A histidine on a β-strand, flanked by small hydrophobic residues and acidic side chains, marks the site where a nanobody is modelled against 8-oxo-dGTP diphosphatase 1 from Hyphomicrobiales. All structures and binding effects described here are computed, not measured.

Target sequence: MTRSPIAAAGGILTRSGPQPLIALVQRRRDDVWVLPKGKLEAGEQPIEAAVREVKEETGHDVAVHEFLGVISYQSFGTPKIARFWRMTPIGSAVQPPTPDIRDVTWLPLPRAIETLTQLHEKLFLESVAAQVTAAVGWPRRLFASAATDAGSMLSSRRSA

Starting nanobody: QVQLQESGGGLVQPGGSLRLSCAASGSISNVFMIGWYRQAPGKQREPVAISYSDGSTAYAEPVKGRFTISRDNAQNKVYLQMNSLKPEDTAVYYCWLVGPGEETPSWGQGTQVTVSS

The two are predicted to dock like this:
Amino acid sequence: MTRSPIAAAGGILTRSGPQPLIALVQRRRDDVWVLPKGKLEAGEQPIEAAVREVKEETGHDVAVHEFLGVISYQSFGTPKIARFWRMTPIGSAVQPPTPDIRDVTWLPLPRAIETLTQLHEKLFLESVAAQVTAAVGWPRRLFASAATDAGSMLSSRRSA
Amino acid sequence: QVQLQESGGGLVQPGGSLRLSCAASGSISNVFMIGWYRQAPGKQREPVAISYSDGSTAYAEPVKGRFTISRDNAQNKVYLQMNSLKPEDTAVYYCWLVGPGEETPSWGQGTQVTVSS
Repeated sequence: MTRSPIAAAGGILTRSGPQPLIALVQRRRDDVWVLPKGKLEAGEQPIEAAVREVKEETGHDVAVHEFLGVISYQSFGTPKIARFWRMTPIGSAVQPPTPDIRDVTWLPLPRAIETLTQLHEKLFLESVAAQVTAAVGWPRRLFASAATDAGSMLSSRRSA
Repeated sequence: QVQLQESGGGLVQPGGSLRLSCAASGSISNVFMIGWYRQAPGKQREPVAISYSDGSTAYAEPVKGRFTISRDNAQNKVYLQMNSLKPEDTAVYYCWLVGPGEETPSWGQGTQVTVSS
């Protein structure tokens, strides 16, 4: 019987503005800075886990936008996969992060990449950086349609 | 694949109310997330309200206490009750959802809400 990788899901939680910011979370046990993510619970779809874990670790309810991709890696010989969506907060944080999170910080994308401790997360964030930047960050001067927001990218149909 | 159609927009005076409706072409009873975005002239789309399948909801700060999202799973409709409307609420309102097993949300075409004297 082939061993399946442990499934996880999370979010690239972005805040719009003159300079788009990305949320990182710091684990209390080792002070490592990571992307918000966690393991799927029984019966959970990856997007459900992503939303739940982002809320648990950052305190935000979120709107979900496009799927960004998958990180595949090993941890102590155990294969893992983590799926990520681009997300935006809905309102202020509604709860504190769970106790295993020491801190939540919001950083510009280059600083977020520098601050992440894990190489596989740095490389992933680098690989999606242009997509994330194009979706959230605009100067205050906009066209009437505001065509660069995440909603216009998310209006594409997909064959089911 | 679910198609979405909004209705119920229009012109209303400040302090007034509107109820938006979003009709889905398929079942919404097992859809994890359904919500509303809005886009004001010259601005990016912003989330307004989310309804999760477990009955919980979340709202953007400017609309808390004034807007209420609800579902009618039997009729495959989602509603946004908008009370105490302000000129700042003027926007095109879109419903959206993430279908079962889909990675990308489906969007409606939008309905215009204009709050003006």

Numbering is sequential along each chain, not by an antibody scheme. Substituted residues belong to the nanobody and their contact partners to the target. Initially, nanobody Tyr37 hydrogen-bonds to that histidine, His65, while CDR1 lies against a target helix bearing Glu48 and Val51. Each candidate is made from, and compared with, the best design so far, called the parent.

## Candidate 1

Phenylalanine 32 changes to leucine in CDR1, and tyrosine 52 to arginine and alanine 58 to serine in CDR2. Phe32 rests on Glu48 and Val51, Tyr52 grazes Val51, Asp61 and Val62, and Ala58 meets Asp61. Predicted affinity falls sharply. No reliable pose emerges to explain why.

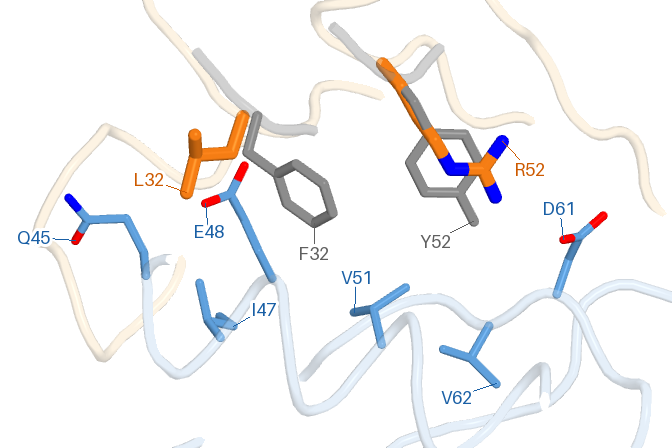
Phenylalanine 32 to leucine and tyrosine 52 to arginine (old side chains gray, new orange) near target Glu48, Val51 and Asp61 (blue). Here and below, any dashes link polar atoms that lie close in one sampled model; the text goes by what most predictions agree on, which may be fewer bonds.

## Candidate 2

Methionine 33 changes to glutamine in CDR1, with glycine 99 to tyrosine and proline 105 to aspartate in CDR3. Met33 contacts Val51 and Val64, Gly99 has no stable partner, and Pro105 brushes His65. The modelled interface improves greatly, and this candidate becomes the parent.

In a shifted pose, Gln33 hydrogen-bonds to the backbone of Val62 and Val64, Asp105 hydrogen-bonds to His65 despite the nearby negative charge of Glu66, and Tyr99 skims Ile47. Satisfying the strand's polar groups plausibly drives the gain, although no substitution is isolated.

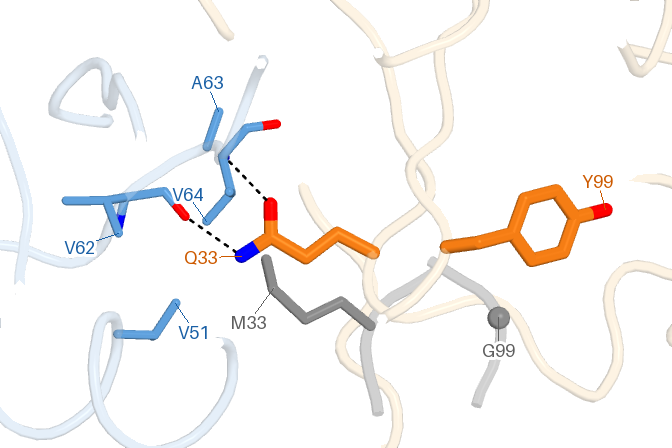
Methionine 33 to glutamine and glycine 99 to tyrosine, with target Val62, Ala63 and Val64.

## Candidate 3

The substitutions are glutamine 33 to valine, alanine 58 to arginine, tyrosine 59 to leucine and aspartate 105 to isoleucine. The original residues respectively bond to the strand backbone, contact Asp61, graze Ile90 and bond to His65. The candidate scores far below the parent. Its placement is uncertain, but neither Val33 nor Ile105 can form side-chain hydrogen bonds, which may contribute.

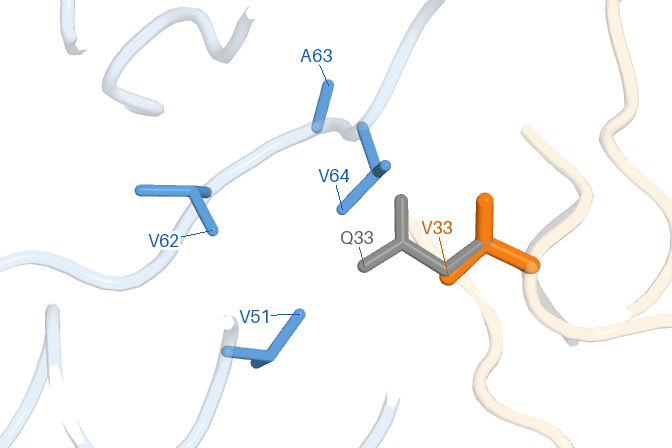
Glutamine 33 to valine, overlaid on the parent's pose beside target Val62 and Val64.

## Candidate 4

Phenylalanine 32 changes to asparagine, proline 100 to serine and aspartate 105 to tyrosine. Phe32 covers Ile47, Glu48 and Val51, Pro100 brushes Gln45 and Ile47, and Asp105 bonds to His65. The combination is predicted to be very damaging. The pose moves, Asn32 retains only Ile47, and Tyr105 lies against Glu66, while nanobody Trp96 loses its packing against His65. Poorer coverage of both helix and histidine is a likely cause.

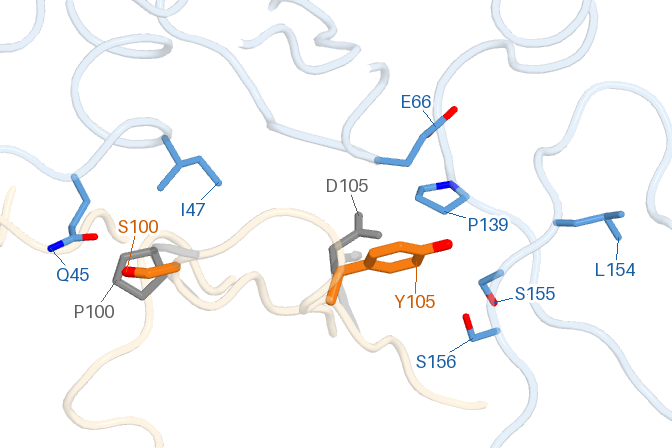
Aspartate 105 to tyrosine and proline 100 to serine, with target Gln45, Ile47 and Glu66.

## Candidate 5

Alanine 58, which sits against Asp61, changes to serine. Predicted affinity rises, and the substitution is carried forward. Ser58 hydrogen-bonds to Asp61 and contacts Ile90. A small hydroxyl seems to suit the carboxylate well enough to outweigh a lost bond between nanobody Tyr52 and the Val62 backbone.

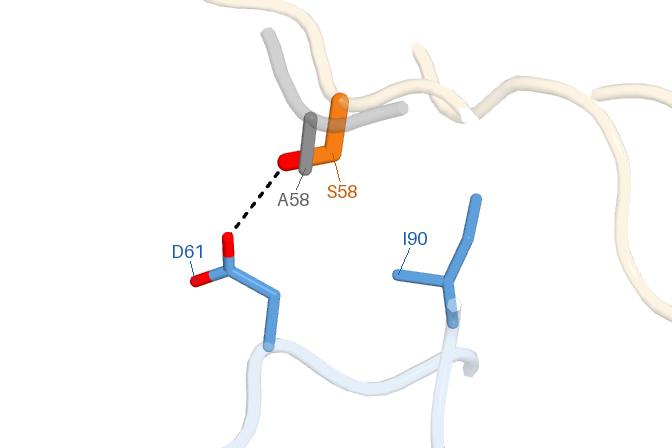
Alanine 58 to serine beside target Asp61 and Ile90.

## Candidate 6

Phenylalanine 32, now spanning Ile47, Glu48, Val51 and Val64, changes to leucine. The modelled interface deteriorates markedly. Leu32 reaches only Ile47, suggesting that this parent depends on the ring's broad coverage of the helix.

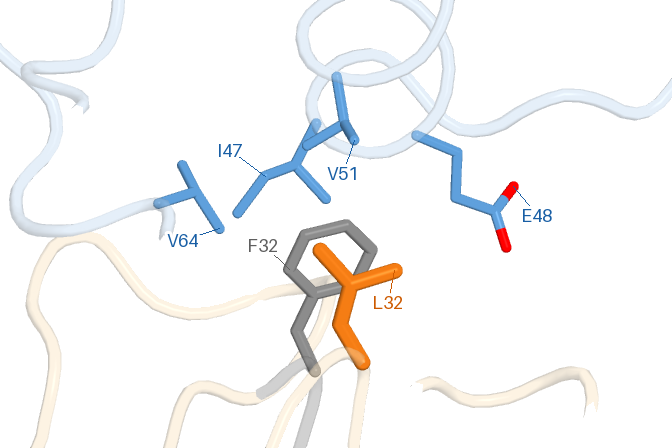
Phenylalanine 32 to leucine, with target Ile47, Glu48, Val51 and Val64.

## Candidate 7

This candidate combines phenylalanine 32 to isoleucine, tyrosine 59 to glycine, valine 98 to alanine and glutamate 103 to glutamine. Phe32 covers the helix and Val98 contacts Val64, while Tyr59 lightly touches Ile90 and Glu103 skims Glu66 and Phe67. Predicted affinity falls steeply. Lost hydrophobic surface may matter, but there is no dependable pose to confirm it.

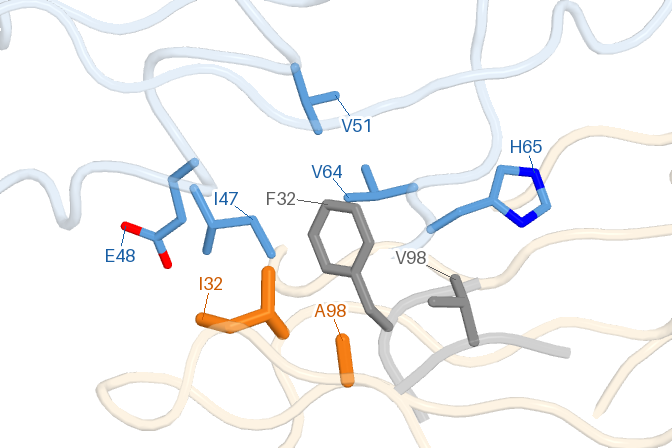
Phenylalanine 32 to isoleucine and valine 98 to alanine near target Ile47, Val51 and Val64.

## Candidate 8

Glutamine 33, hydrogen-bonded to the backbone of Val62 and Val64, changes to lysine. This substitution is predicted to be severely damaging, and the nanobody cannot be placed reliably. An amide both donates and accepts hydrogen bonds, whereas lysine only donates and would probably bring an unpaired charge against the strand.

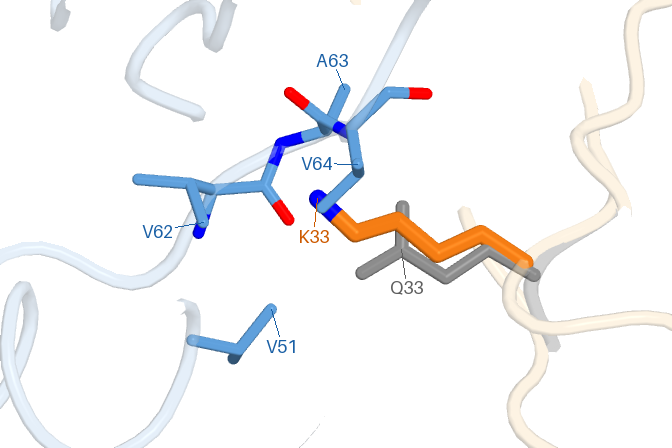
Glutamine 33 to lysine, overlaid on the parent's pose beside target Val62 and Val64.

## Candidate 9

Phenylalanine 32 changes to aspartate, isoleucine 50 to threonine and threonine 104 to valine. Phe32 lies on the helix, Ile50 in CDR2 contacts Ala63 and Ile90, and Thr104 in CDR3 grazes Glu66. The result scores far below the parent, with no convincing pose. Polar groups on hydrophobic patches and a carboxylate near Glu48 are possible liabilities.

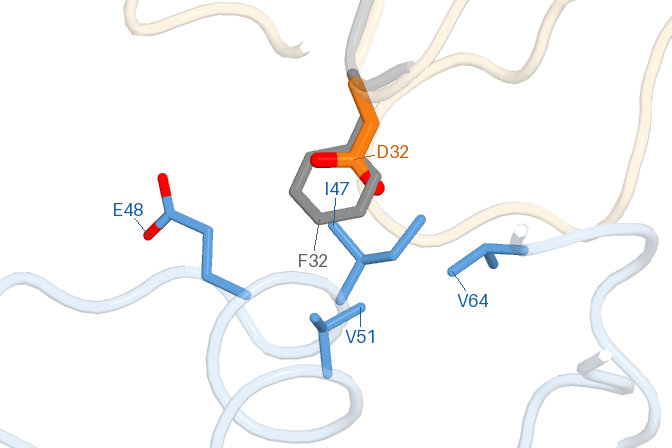
Phenylalanine 32 to aspartate, overlaid on the parent's pose near target Ile47, Glu48 and Val51.

## Candidate 10

The substitutions are serine 58 to arginine, valine 98 to leucine, glutamate 102 to phenylalanine and aspartate 105 to serine. Ser58 bonds to Asp61, Val98 contacts Val64, Glu102 touches Phe67 and pairs with Arg83, and Asp105 bonds to His65. The modelled interface deteriorates greatly.

In a shifted pose, Arg58 forms a salt bridge with Asp61 but approaches the target's positive Lys55, and Leu98 adds contact with Ile47. Phe102 gives up the Arg83 salt bridge and Ser105 has no stable partner. Nanobody Gln33 and Tyr37 also lose their bonds to Val62 and His65, respectively. These polar losses probably outweigh the gains.

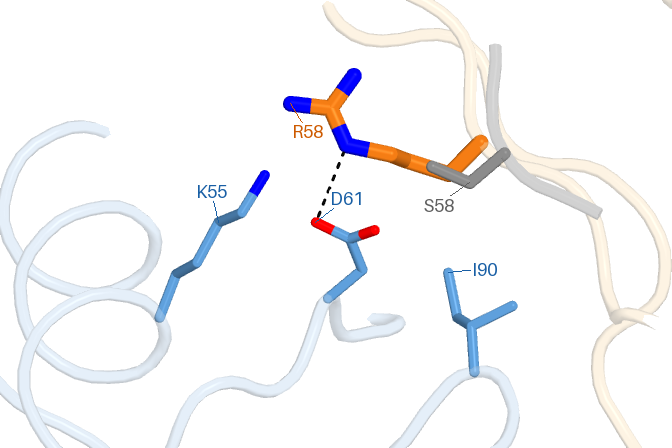
Serine 58 to arginine among target Lys55, Asp61 and Ile90.

## Candidate 11

Serine 58 changes to arginine, tyrosine 59 to isoleucine, valine 98 to glycine and glutamate 102 to aspartate. Ser58 bonds to Asp61, Tyr59 brushes Ile90, Val98 meets Val64, and Glu102 engages Phe67 and Arg83. Predicted affinity falls a long way. Without a trustworthy pose, the cause remains unresolved.

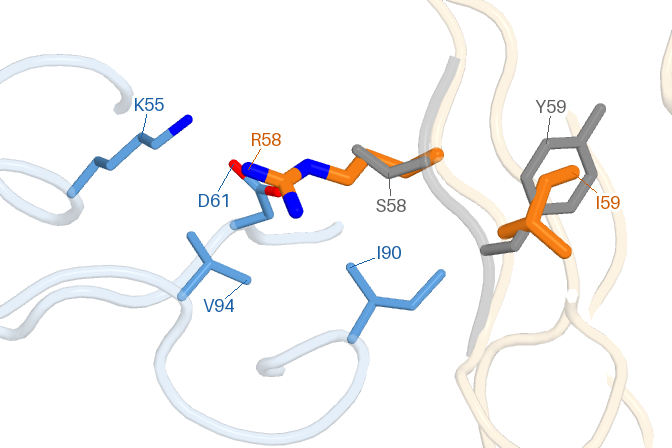
Serine 58 to arginine and tyrosine 59 to isoleucine, overlaid on the parent's pose near target Lys55, Asp61 and Ile90.

## Candidate 12

Phenylalanine 32 changes to leucine, isoleucine 50 to leucine, tyrosine 52 to arginine and threonine 104 to asparagine. Phe32 covers the helix, Ile50 contacts Ala63 and Ile90, Tyr52 skims Asp61 and Val62, and Thr104 grazes Glu66. The set is predicted to be advantageous and gives the new parent.

Arg52 forms a salt bridge with Asp61, which may compensate for Leu32 reaching only Ile47. Leu50 and Asn104 keep their predecessors' contacts. All the substitutions of candidate 1 are now present, so their effect appears to depend on the surrounding sequence.

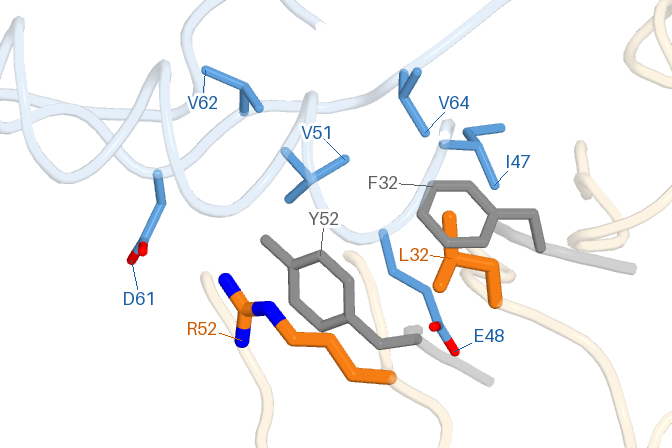
Phenylalanine 32 to leucine and tyrosine 52 to arginine, with target Ile47, Val51 and Asp61.

## Candidate 13

Tyrosine 59, in marginal contact with Ile90, changes to asparagine. The substitution is predicted to be tolerated without clear gain, and the parent stays. Asn59 is equally peripheral, which may explain the indifference, although nanobody Gln39 gains contact with target Trp138.

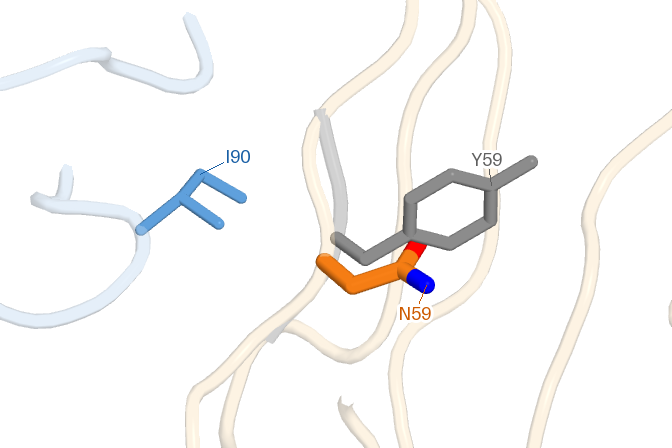
Tyrosine 59 to asparagine beside target Ile90.

## Candidate 14

This candidate combines leucine 50 to methionine, serine 58 to phenylalanine, tyrosine 59 to lysine and proline 100 to phenylalanine. Leu50 contacts Ala63 and Ile90, Ser58 bonds to Asp61, Tyr59 grazes Ile90, and Pro100 brushes Gln45 and Ile47. It scores far below the parent and has no reliable placement. Exchanging the hydroxyl beside Asp61 for a bulky ring is one possible cause.

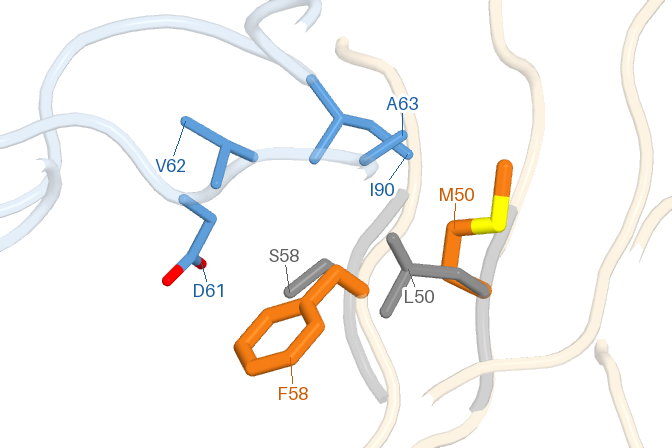
Leucine 50 to methionine and serine 58 to phenylalanine, overlaid on the parent's pose near target Asp61, Ala63 and Ile90.

## Candidate 15

Tryptophan 96 changes to threonine at the base of CDR3, where the indole lies against Ala63 and His65 and hydrogen-bonds to the latter. Predicted affinity falls sharply, leaving the pose undefined. Threonine is probably too short to replace either the packing or the bond.

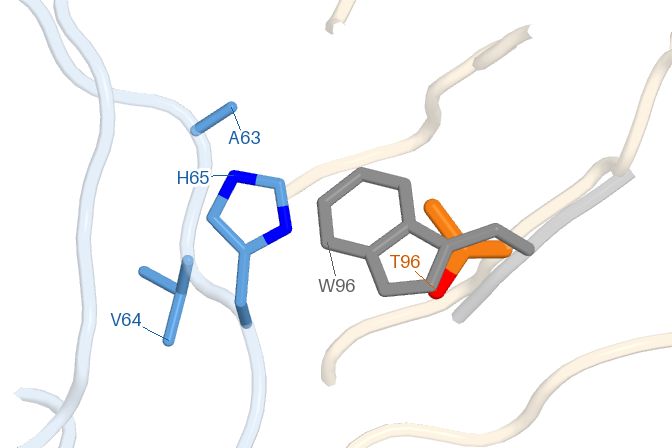
Tryptophan 96 to threonine, with target Ala63, Val64 and His65.

## Candidate 16

Proline 100 in CDR3, lightly touching Gln45 and Ile47, changes to threonine. The modelled interface deteriorates substantially. Thr100 settles against Gln45 and Glu48, but nanobody Gln33 loses its packing against Val64 and Trp96 its bond to His65. Proline's rigidity may hold the loop in a shape that supports those contacts.

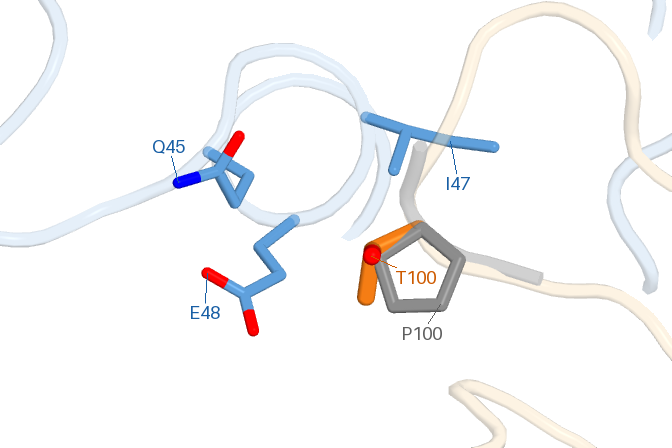
Proline 100 to threonine near target Gln45, Ile47 and Glu48.

## Candidate 17

Leucine 50 changes to isoleucine, aspartate 54 to asparagine, tyrosine 99 to arginine and aspartate 105 to proline. Leu50 contacts Ala63 and Ile90, Asp54 has no stable partner, Tyr99 skims Ile47, and Asp105 bonds to His65. Predicted affinity is essentially unchanged, and the parent is retained.

Ile50, Asn54 and Arg99 behave like their predecessors. As the pose shifts, Pro105 rests on Val64 and His65, and nanobody Trp96 bonds to the Val64 backbone. These gains may offset the His65 hydrogen bonds lost from nanobody positions 37 and 105.

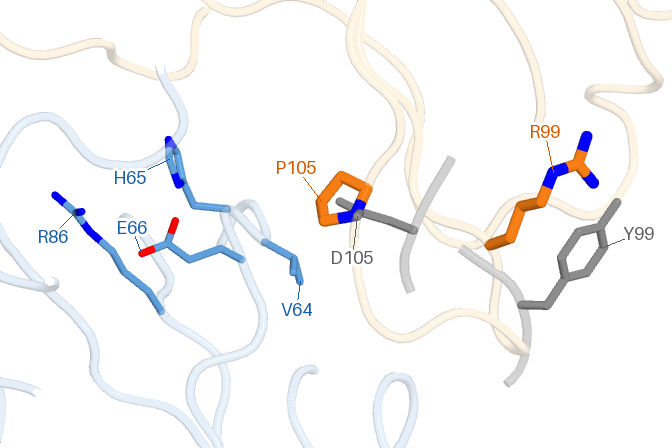
Aspartate 105 to proline and tyrosine 99 to arginine, with target Val64, His65 and Glu66.

## Final design and target preferences

Candidate 12 is the best design and scores far above the start, carrying its own substitutions and those of candidates 2 and 5.

Final sequence: QVQLQESGGGLVQPGGSLRLSCAASGSISNVLQIGWYRQAPGKQREPVALSRSDGSTSYAEPVKGRFTISRDNAQNKVYLQMNSLKPEDTAVYYCWLVYPGEENDSWGQGTQVTVSS

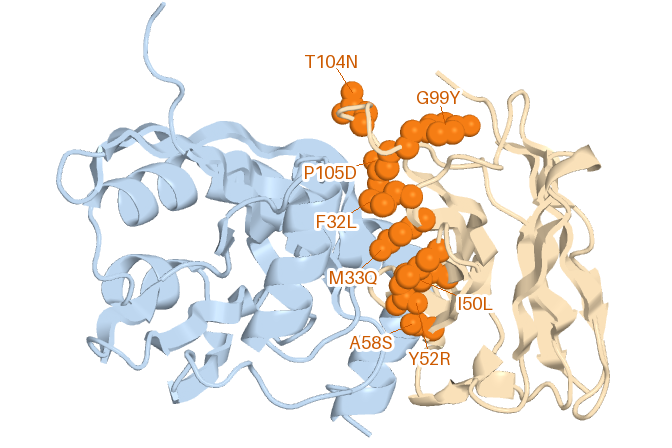
The final complex, with the target pale blue, the nanobody pale orange and side chains that differ from the start as orange spheres.

The predictions favor a binder that engages the target strand from Val62 to Phe67. Gln33 supplies an amide for the strand's backbone, Tyr37, Trp96 and Trp107 gather aromatic rings around His65, and Glu103 pairs backbone to backbone with Phe67. Asp105 adds a bond to His65, though proline is tolerated there in one combination. Target Asp61 is best served by a small hydroxyl at binder position 58 and, probably, arginine at 52, while Ala63 and Ile90 suit leucine or isoleucine at 50.

Against the helix, the predictions favor a hydrophobic residue at position 32. Phenylalanine is preferred in the direct comparison, and leucine succeeds only alongside other substitutions. They argue against lysine at 33 and threonine in place of Trp96 or Pro100. Bulky residues at 58 and polar ones at 32 also look unfavorable, although that evidence comes only from combined substitutions.